# Design review: a minibinder against a Parvularcula pyrophosphokinase

An arginine stood out at one edge of the binding site, beside a helical surface rich in small and nonpolar side chains. The target was 2-amino-4-hydroxy-6-hydroxymethyldihydropteridine pyrophosphokinase from Parvularcula, and the binder was a 78-residue miniprotein that met it with two helices. All structures and binding outcomes here were computed, not measured.

Target sequence, possibly a single domain: MAVTLISLGSNKRNANASPAKIVMLAANSVASLGKNAKLSSLYRSDAWPDPIAPAYVNAVMRLETDFAAEEILSAILAIEAGFSRIRSTDPAKRYAPRTLDLDLLAHGDVRIETAALSLPHPRMAGRGFVLLPLAEIAPEWRHPVTGETAAEMAAACDPSSVTRLPSTG

Starting binder sequence: DEEDEEDDDAREQMIYFKAFMEELLERAEKQPDSEKRRRLLRILVRIAKRFMERFKDVDDEEAKELFELFREALKLLR

Folding the sequences together gives this model.
Amino acid sequence: MAVTLISLGSNKRNANASPAKIVMLAANSVASLGKNAKLSSLYRSDAWPDPIAPAYVNAVMRLETDFAAEEILSAILAIEAGFSRIRSTDPAKRYAPRTLDLDLLAHGDVRIETAALSLPHPRMAGRGFVLLPLAEIAPEWRHPVTGETAAEMAAACDPSSVTRLPSTG
Amino acid sequence: DEEDEEDDDAREQMIYFKAFMEELLERAEKQPDSEKRRRLLRILVRIAKRFMERFKDVDDEEAKELFELFREALKLLR
């Protein structure tokens, strides 16, 4: 079993779902990839300066899996595409932007650098919208390259870079 | 009806889960390498087993379609 970290994000509505609902629905599918899944709170990151660009809703999931890293990548790409499939029932919108972004952040201590996959995710250490949710649910997780914990990396972030959203109940 | 809120959530989850399974099946069907294709089908079957116990008692068109997808994947693995 490998500890696997997946980031979830959305800034677009689909037909009947807000970005927050899209992330929650996606989390159910992502949880099916393993055991002991734990989802962070939802966080909002403001997409300034574009006044038309909607804010992102972000979360991180931690789970345990015996799937290989490439298998997890295949599954999350299929989850993303499934959300586009539902949106694309309207032929006029078949080229609309994706409503869901899933990224594989880490898979155990695996280090991969290929055209299709880089693990640990090369940009996670600079992303408050990843690190703050991650530290919420897995503060003791260690980055396999730097040895830093999620808590240590999150402490270096600007805490105002995201806003934790309240639980809906 | 307020009592049906939990059923609406489960049905909505099933719609998105079915779309996920359809994507896995479609990718497997288009995969020319037999070993990679079998890998995708094994992923589909393992994940679908977990989810189908949650929906096995649901008399719903989406649930019937999900069961059909699962059976098709098993046939392709043989």

At the start, binder helix 1 laid Tyr16 and Phe20 on that surface and turned Glu22, Glu23 and Glu26 toward the target's arginine, Arg85. Binder helix 2 ran past target Phe67 and Glu71.

1. Flag on R27L: a predicted affinity gain over the starting design. In binder helix 1, Arg27 had rested against target Leu77 and Ala78, whereas leucine settled against target Ser74. Binder Gln13 also gained a hydrogen bond to target Asn28, and binder Arg50 a contact with target Gly34. A compact nonpolar side chain probably suited this uncharged patch better. The variant became the working design.

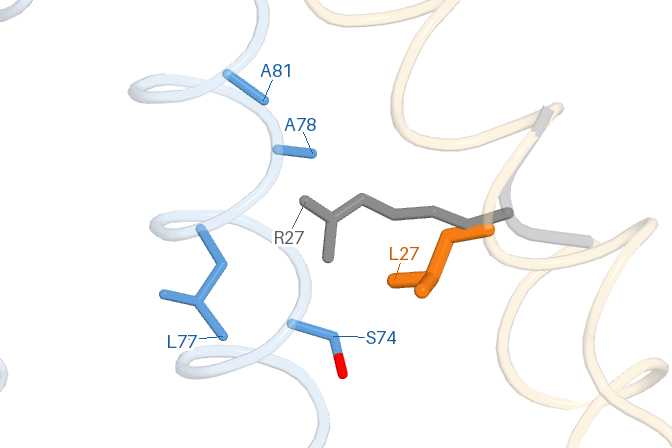
R27L beside target Ser74, Leu77, Ala78 and Ala81, with the old side chain gray, the new one orange and target residues blue. These views use one predicted model apiece and draw its polar contacts as dashes; the discussion ignores those that don't recur across predictions.

2. Judged against the working design, the E12L/R54Q variant's predicted hold was neither firmer nor looser. Binder position 12 gave up a salt bridge to target Lys21, kept target Leu25 and reached target Asn16. Binder Arg54 had only grazed target Asn28, and glutamine found no lasting partner. Binder Gln13 left target Asn28, while new hydrogen bonds joined binder Tyr16 to target Asn16 and binder Arg50 to the target's Gly34 backbone. Gains and losses may have cancelled. Neither swap was kept.

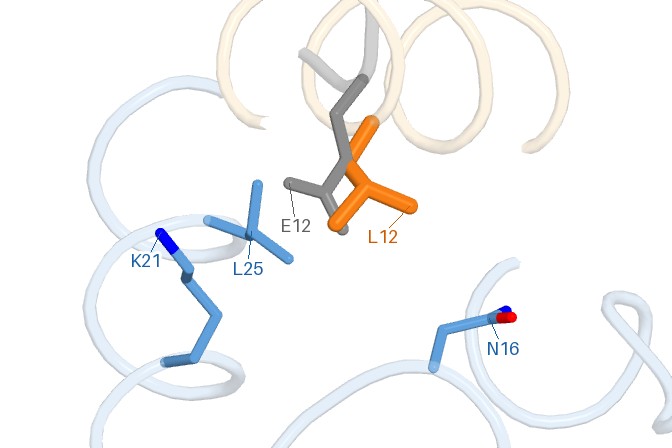
E12L with target Asn16, Lys21 and Leu25.

3. Variant L40T behaved in the model as a severely compromised binder and was dropped. Leu40, in binder helix 2, had only brushed target Ser74, and threonine made no stable contact. The Gln13 and Arg50 contacts that the binder had gained with R27L also disappeared. These small changes hardly explained so large a loss. Threonine, polar and branched near the backbone, may have unsettled the helix or the binder's core.

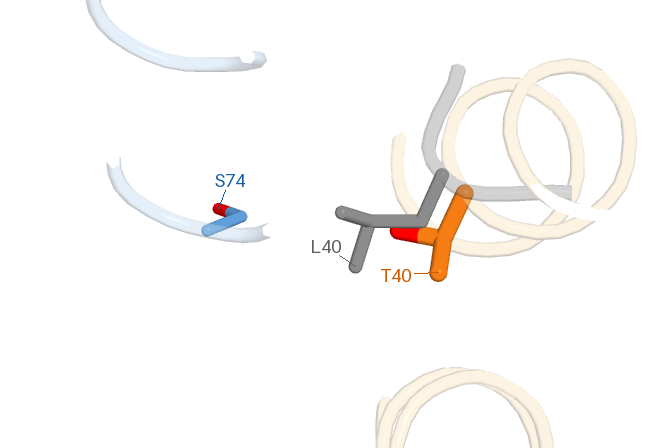
L40T with target Ser74.

4. Flag on E26F/R50K: a predicted affinity loss. Binder Glu26 lost its salt bridge to target Arg85, and phenylalanine scarcely reached target Arg94. Binder Arg50 had hydrogen-bonded to the target backbone at Ser32 and Leu33, while lysine bonded at Ser32 and Gly34. Binder Phe51 met target Ser32, but binder Ile47 left target Leu33 and binder Gln13 lost its hydrogen bond. Either swap could have been responsible, and both were set aside.

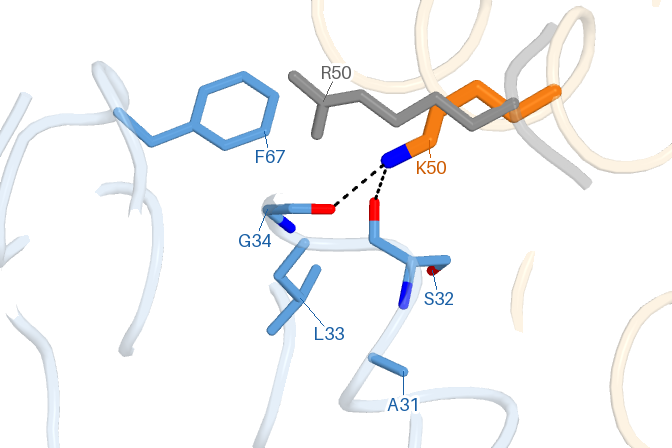
R50K with target Ala31, Ser32, Leu33, Gly34 and Phe67.

5. Compared with the working design, the R50I variant's computed hold was looser. Isoleucine touched target Ser32 but could not replace arginine's hydrogen bonds to the backbone there. Binder Gln13 and Ile47 also parted from target Asn28 and Leu33, respectively. This stretch of target backbone appeared to prefer a long hydrogen-bond donor, and Arg50 stayed in the binder.

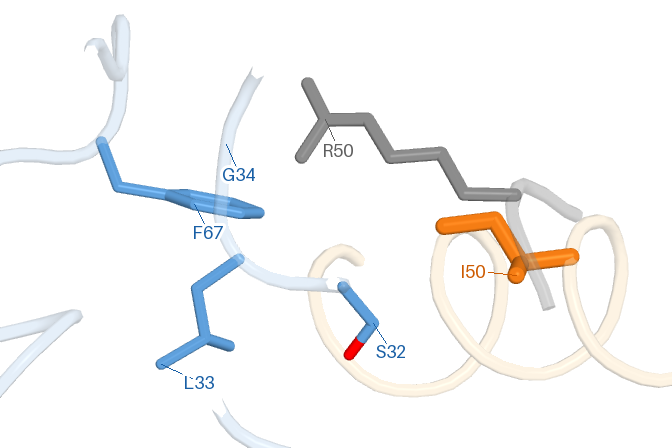
R50I with target Ser32, Leu33, Gly34 and Phe67.

6. Variant Y16A was predicted to be a far weaker binder. Tyr16, in binder helix 1, had nestled against target Leu25, Phe83 and Ile86. With alanine, the binder could not be placed reliably, so its new contacts were unknown. A methyl group presumably could not cover the hydrophobic patch that the ring had occupied. Tyrosine was retained.

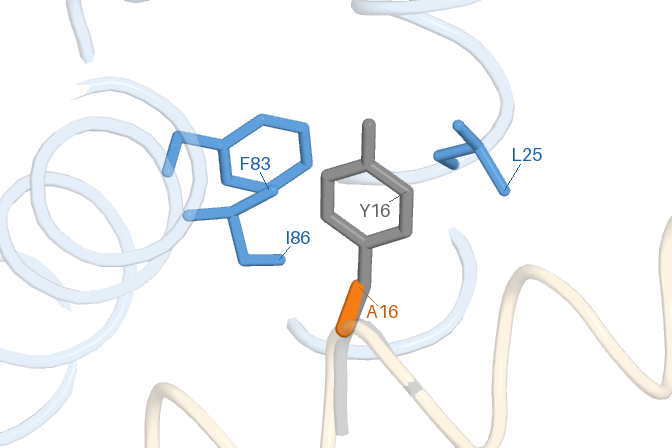
Y16A, laid onto the earlier design's pose, with target Leu25, Phe83 and Ile86.

7. Flag on E22M: little or no change in predicted affinity. Binder Glu22 had formed a salt bridge with target Arg85, and methionine lay against the same residue. That contact may have compensated, or binder Glu23 and Glu26 may have supplied enough charge already. The swap was not carried forward.

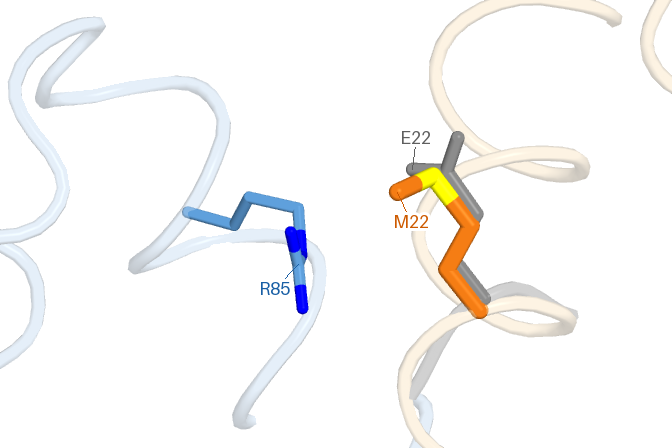
E22M with target Arg85.

8. Judged against the working design, the E23L variant's modelled hold was far looser. Binder Glu23 had lain across target Ala78 and Ala81 while forming a salt bridge with target Arg85. Leucine still touched Ala81 and Arg85 but lost Ala78 and the charge pairing. This salt bridge seemed much harder to spare than its neighbor's, and glutamate stayed.

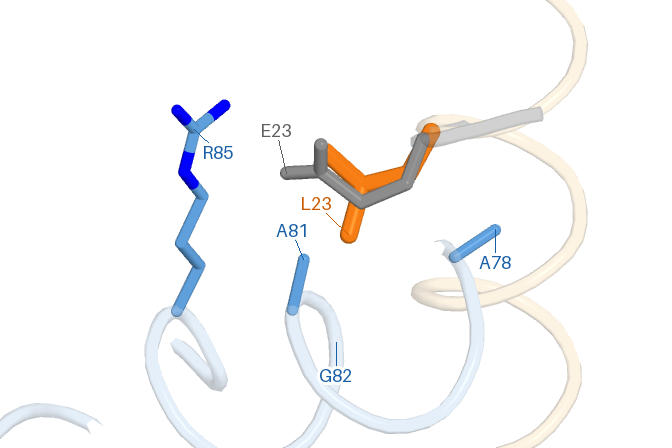
E23L with target Ala78, Ala81, Gly82 and Arg85.

9. Variant F20L came out as a much poorer binder in the prediction and was discarded. Binder Phe20 had sat in the middle of the site, among target Ser29, Ala75, Ala78 and Ile79. Leucine reached only Ala78 and Ile79, and binder Ile47 lost target Phe67. The small target residues probably left a hollow that the ring filled more completely.

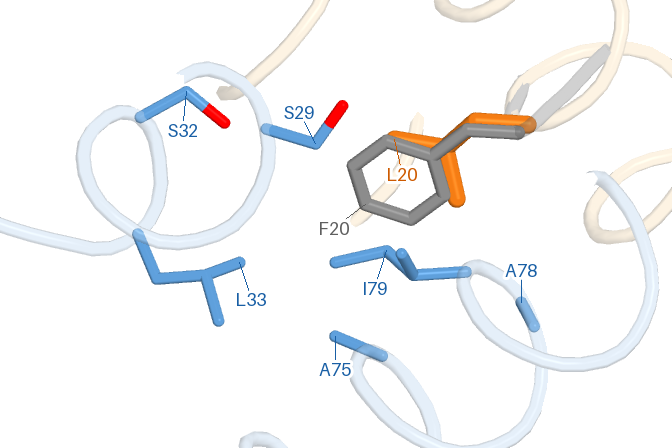
F20L with target Ser29, Ser32, Leu33, Ala75, Ala78 and Ile79.

10. Flag on R54K: affinity predicted to stay about level. Binder Arg54 had made only glancing contact with target Asn28, and lysine made none that persisted. A swap that preserved charge at the fringe of the interface apparently had little to disturb. The working design was unchanged.

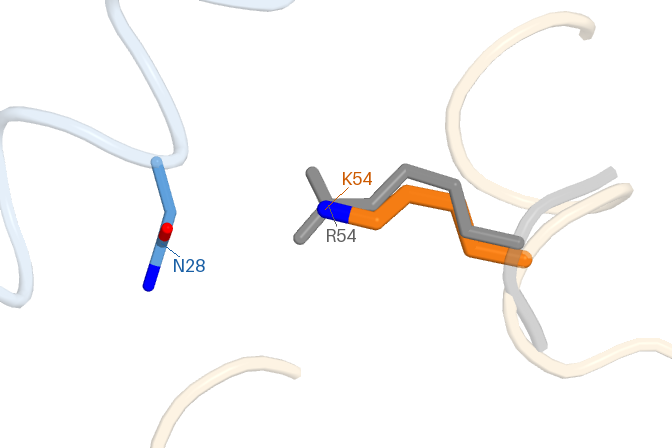
R54K with target Asn28.

11. Beside the working design, the Q13N variant's expected hold was about the same. The shorter amide in binder helix 1 kept the hydrogen bond to target Asn28 but no longer lay snugly against it, while binder Phe17 picked up target Ser29. Either amide seemed adequate, and glutamine remained.

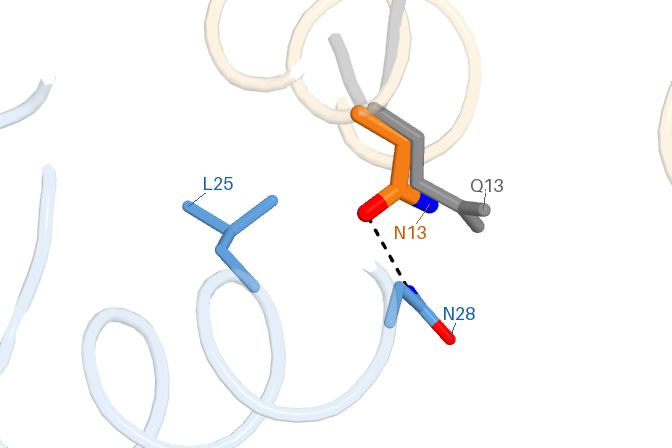
Q13N with target Leu25 and Asn28.

12. Variant R50E was modelled as a badly compromised binder and was rejected. Glutamate lost arginine's hydrogen bonds to the target backbone and merely skimmed target Ser32. The binder shifted, with its Gln13 leaving target Asn28 and its Ile47 leaving target Phe67. A negative charge facing backbone carbonyl oxygens could explain why glutamate fared even worse than isoleucine.

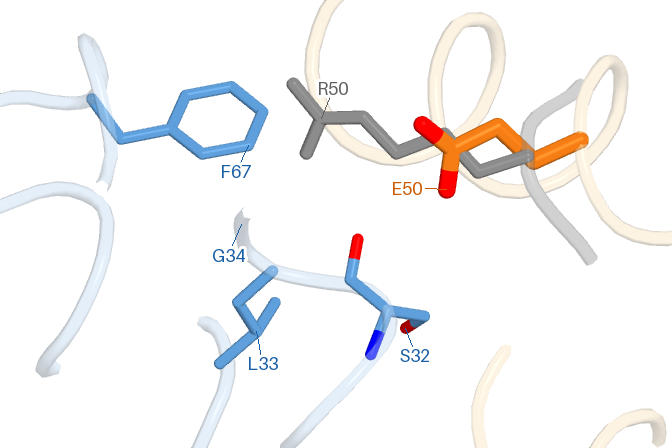
R50E with target Ser32, Leu33, Gly34 and Phe67.

13. Flag on E23F: a large predicted affinity loss. Phenylalanine touched target Ala78, Ala81 and Arg85, as binder Glu23 had, but offered no salt bridge. Together with E23L, this suggested that nonpolar contact could not stand in for the charge here. The swap was dropped.

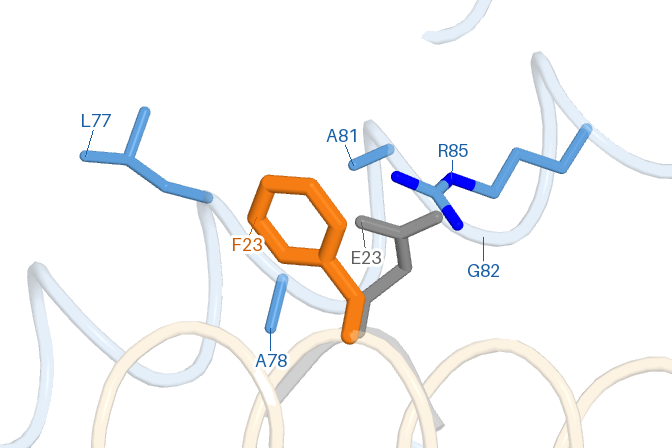
E23F with target Leu77, Ala78, Ala81, Gly82 and Arg85.

14. Judged against the working design, the K36F/I43M variant's predicted hold was firmer. In binder helix 2, Lys36 had lacked a regular partner, whereas phenylalanine leaned on target Glu70. Binder Met43 kept isoleucine's contacts with target Phe67 and Glu71 and extended to target Ala75. Binder Phe20 added target Leu33, and binder Leu40 closed onto target Glu71 and Ser74. Binder Gln13 lost its hydrogen bond, and binder Arg50 its links to target Ser32 and Gly34. Broader packing probably outweighed those losses, though neither swap could be credited alone. Both entered the working design.

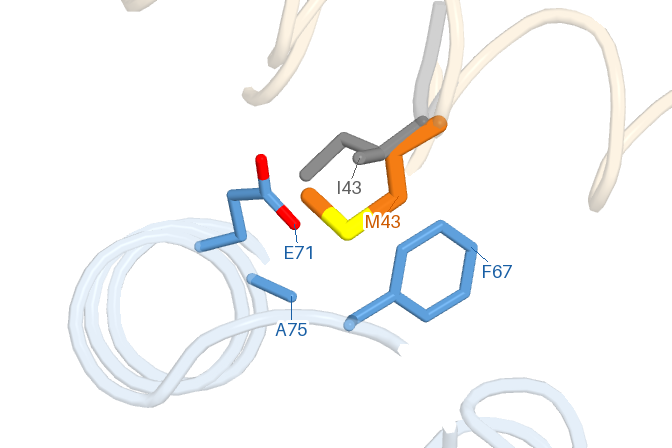
I43M with target Phe67, Glu71 and Ala75.

15. Variant F20L, made on the new working design, behaved as a weaker binder in the model. Leucine again held target Ala78 and Ile79, giving up target Ser29, Leu33 and Ala75. Binder Ile47 lost target Phe67, although binder Arg50 and Phe51 gained contacts with target Ser32. The penalty was milder than before, but the ring still seemed the better fit and was kept.

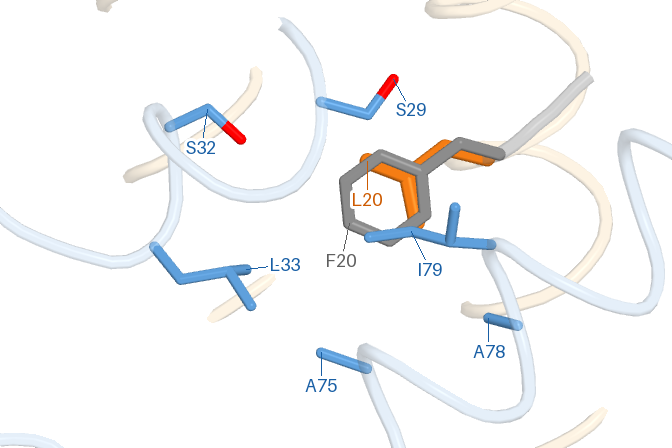
F20L with target Ser29, Ser32, Leu33, Ala75, Ala78 and Ile79.

The best design overall carried R27L/K36F/I43M. It was predicted to bind far better than the start, and its interface was modelled with confidence.

Final binder sequence: DEEDEEDDDAREQMIYFKAFMEELLELAEKQPDSEFRRRLLRMLVRIAKRFMERFKDVDDEEAKELFELFREALKLLR

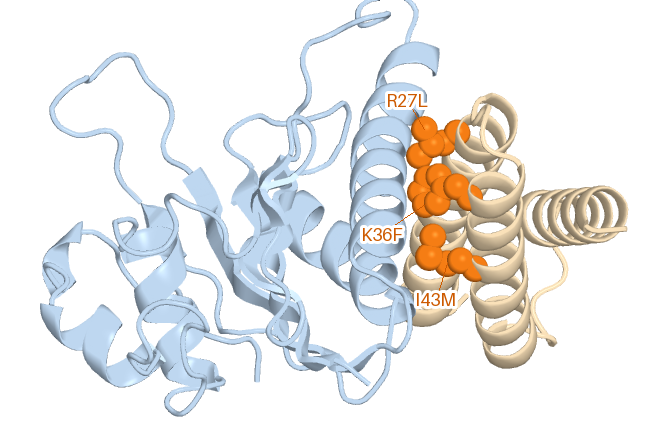
The final complex, with the target pale blue, the binder pale orange and side chains that differ from the start as orange spheres.

On binder helix 1, the predictions favored aromatic rings at position 16, against target Leu25, Phe83 and Ile86, and at position 20, over target Ala75, Ala78 and Ile79. They also favored glutamate at 23, paired with target Arg85, and leucine over arginine at 27. On binder helix 2, they preferred leucine at 40 and the combination of Phe36 and Met43 along target Phe67 to Ala75. Arginine fared best at binder position 50, although it was not among the final design's steady contacts. Binder positions 12, 13, 22 and 54 tolerated the swaps tried. The predictions argued against shrinking either helix 1 ring, making position 23 nonpolar, putting threonine at 40, or placing isoleucine or especially an acid at 50.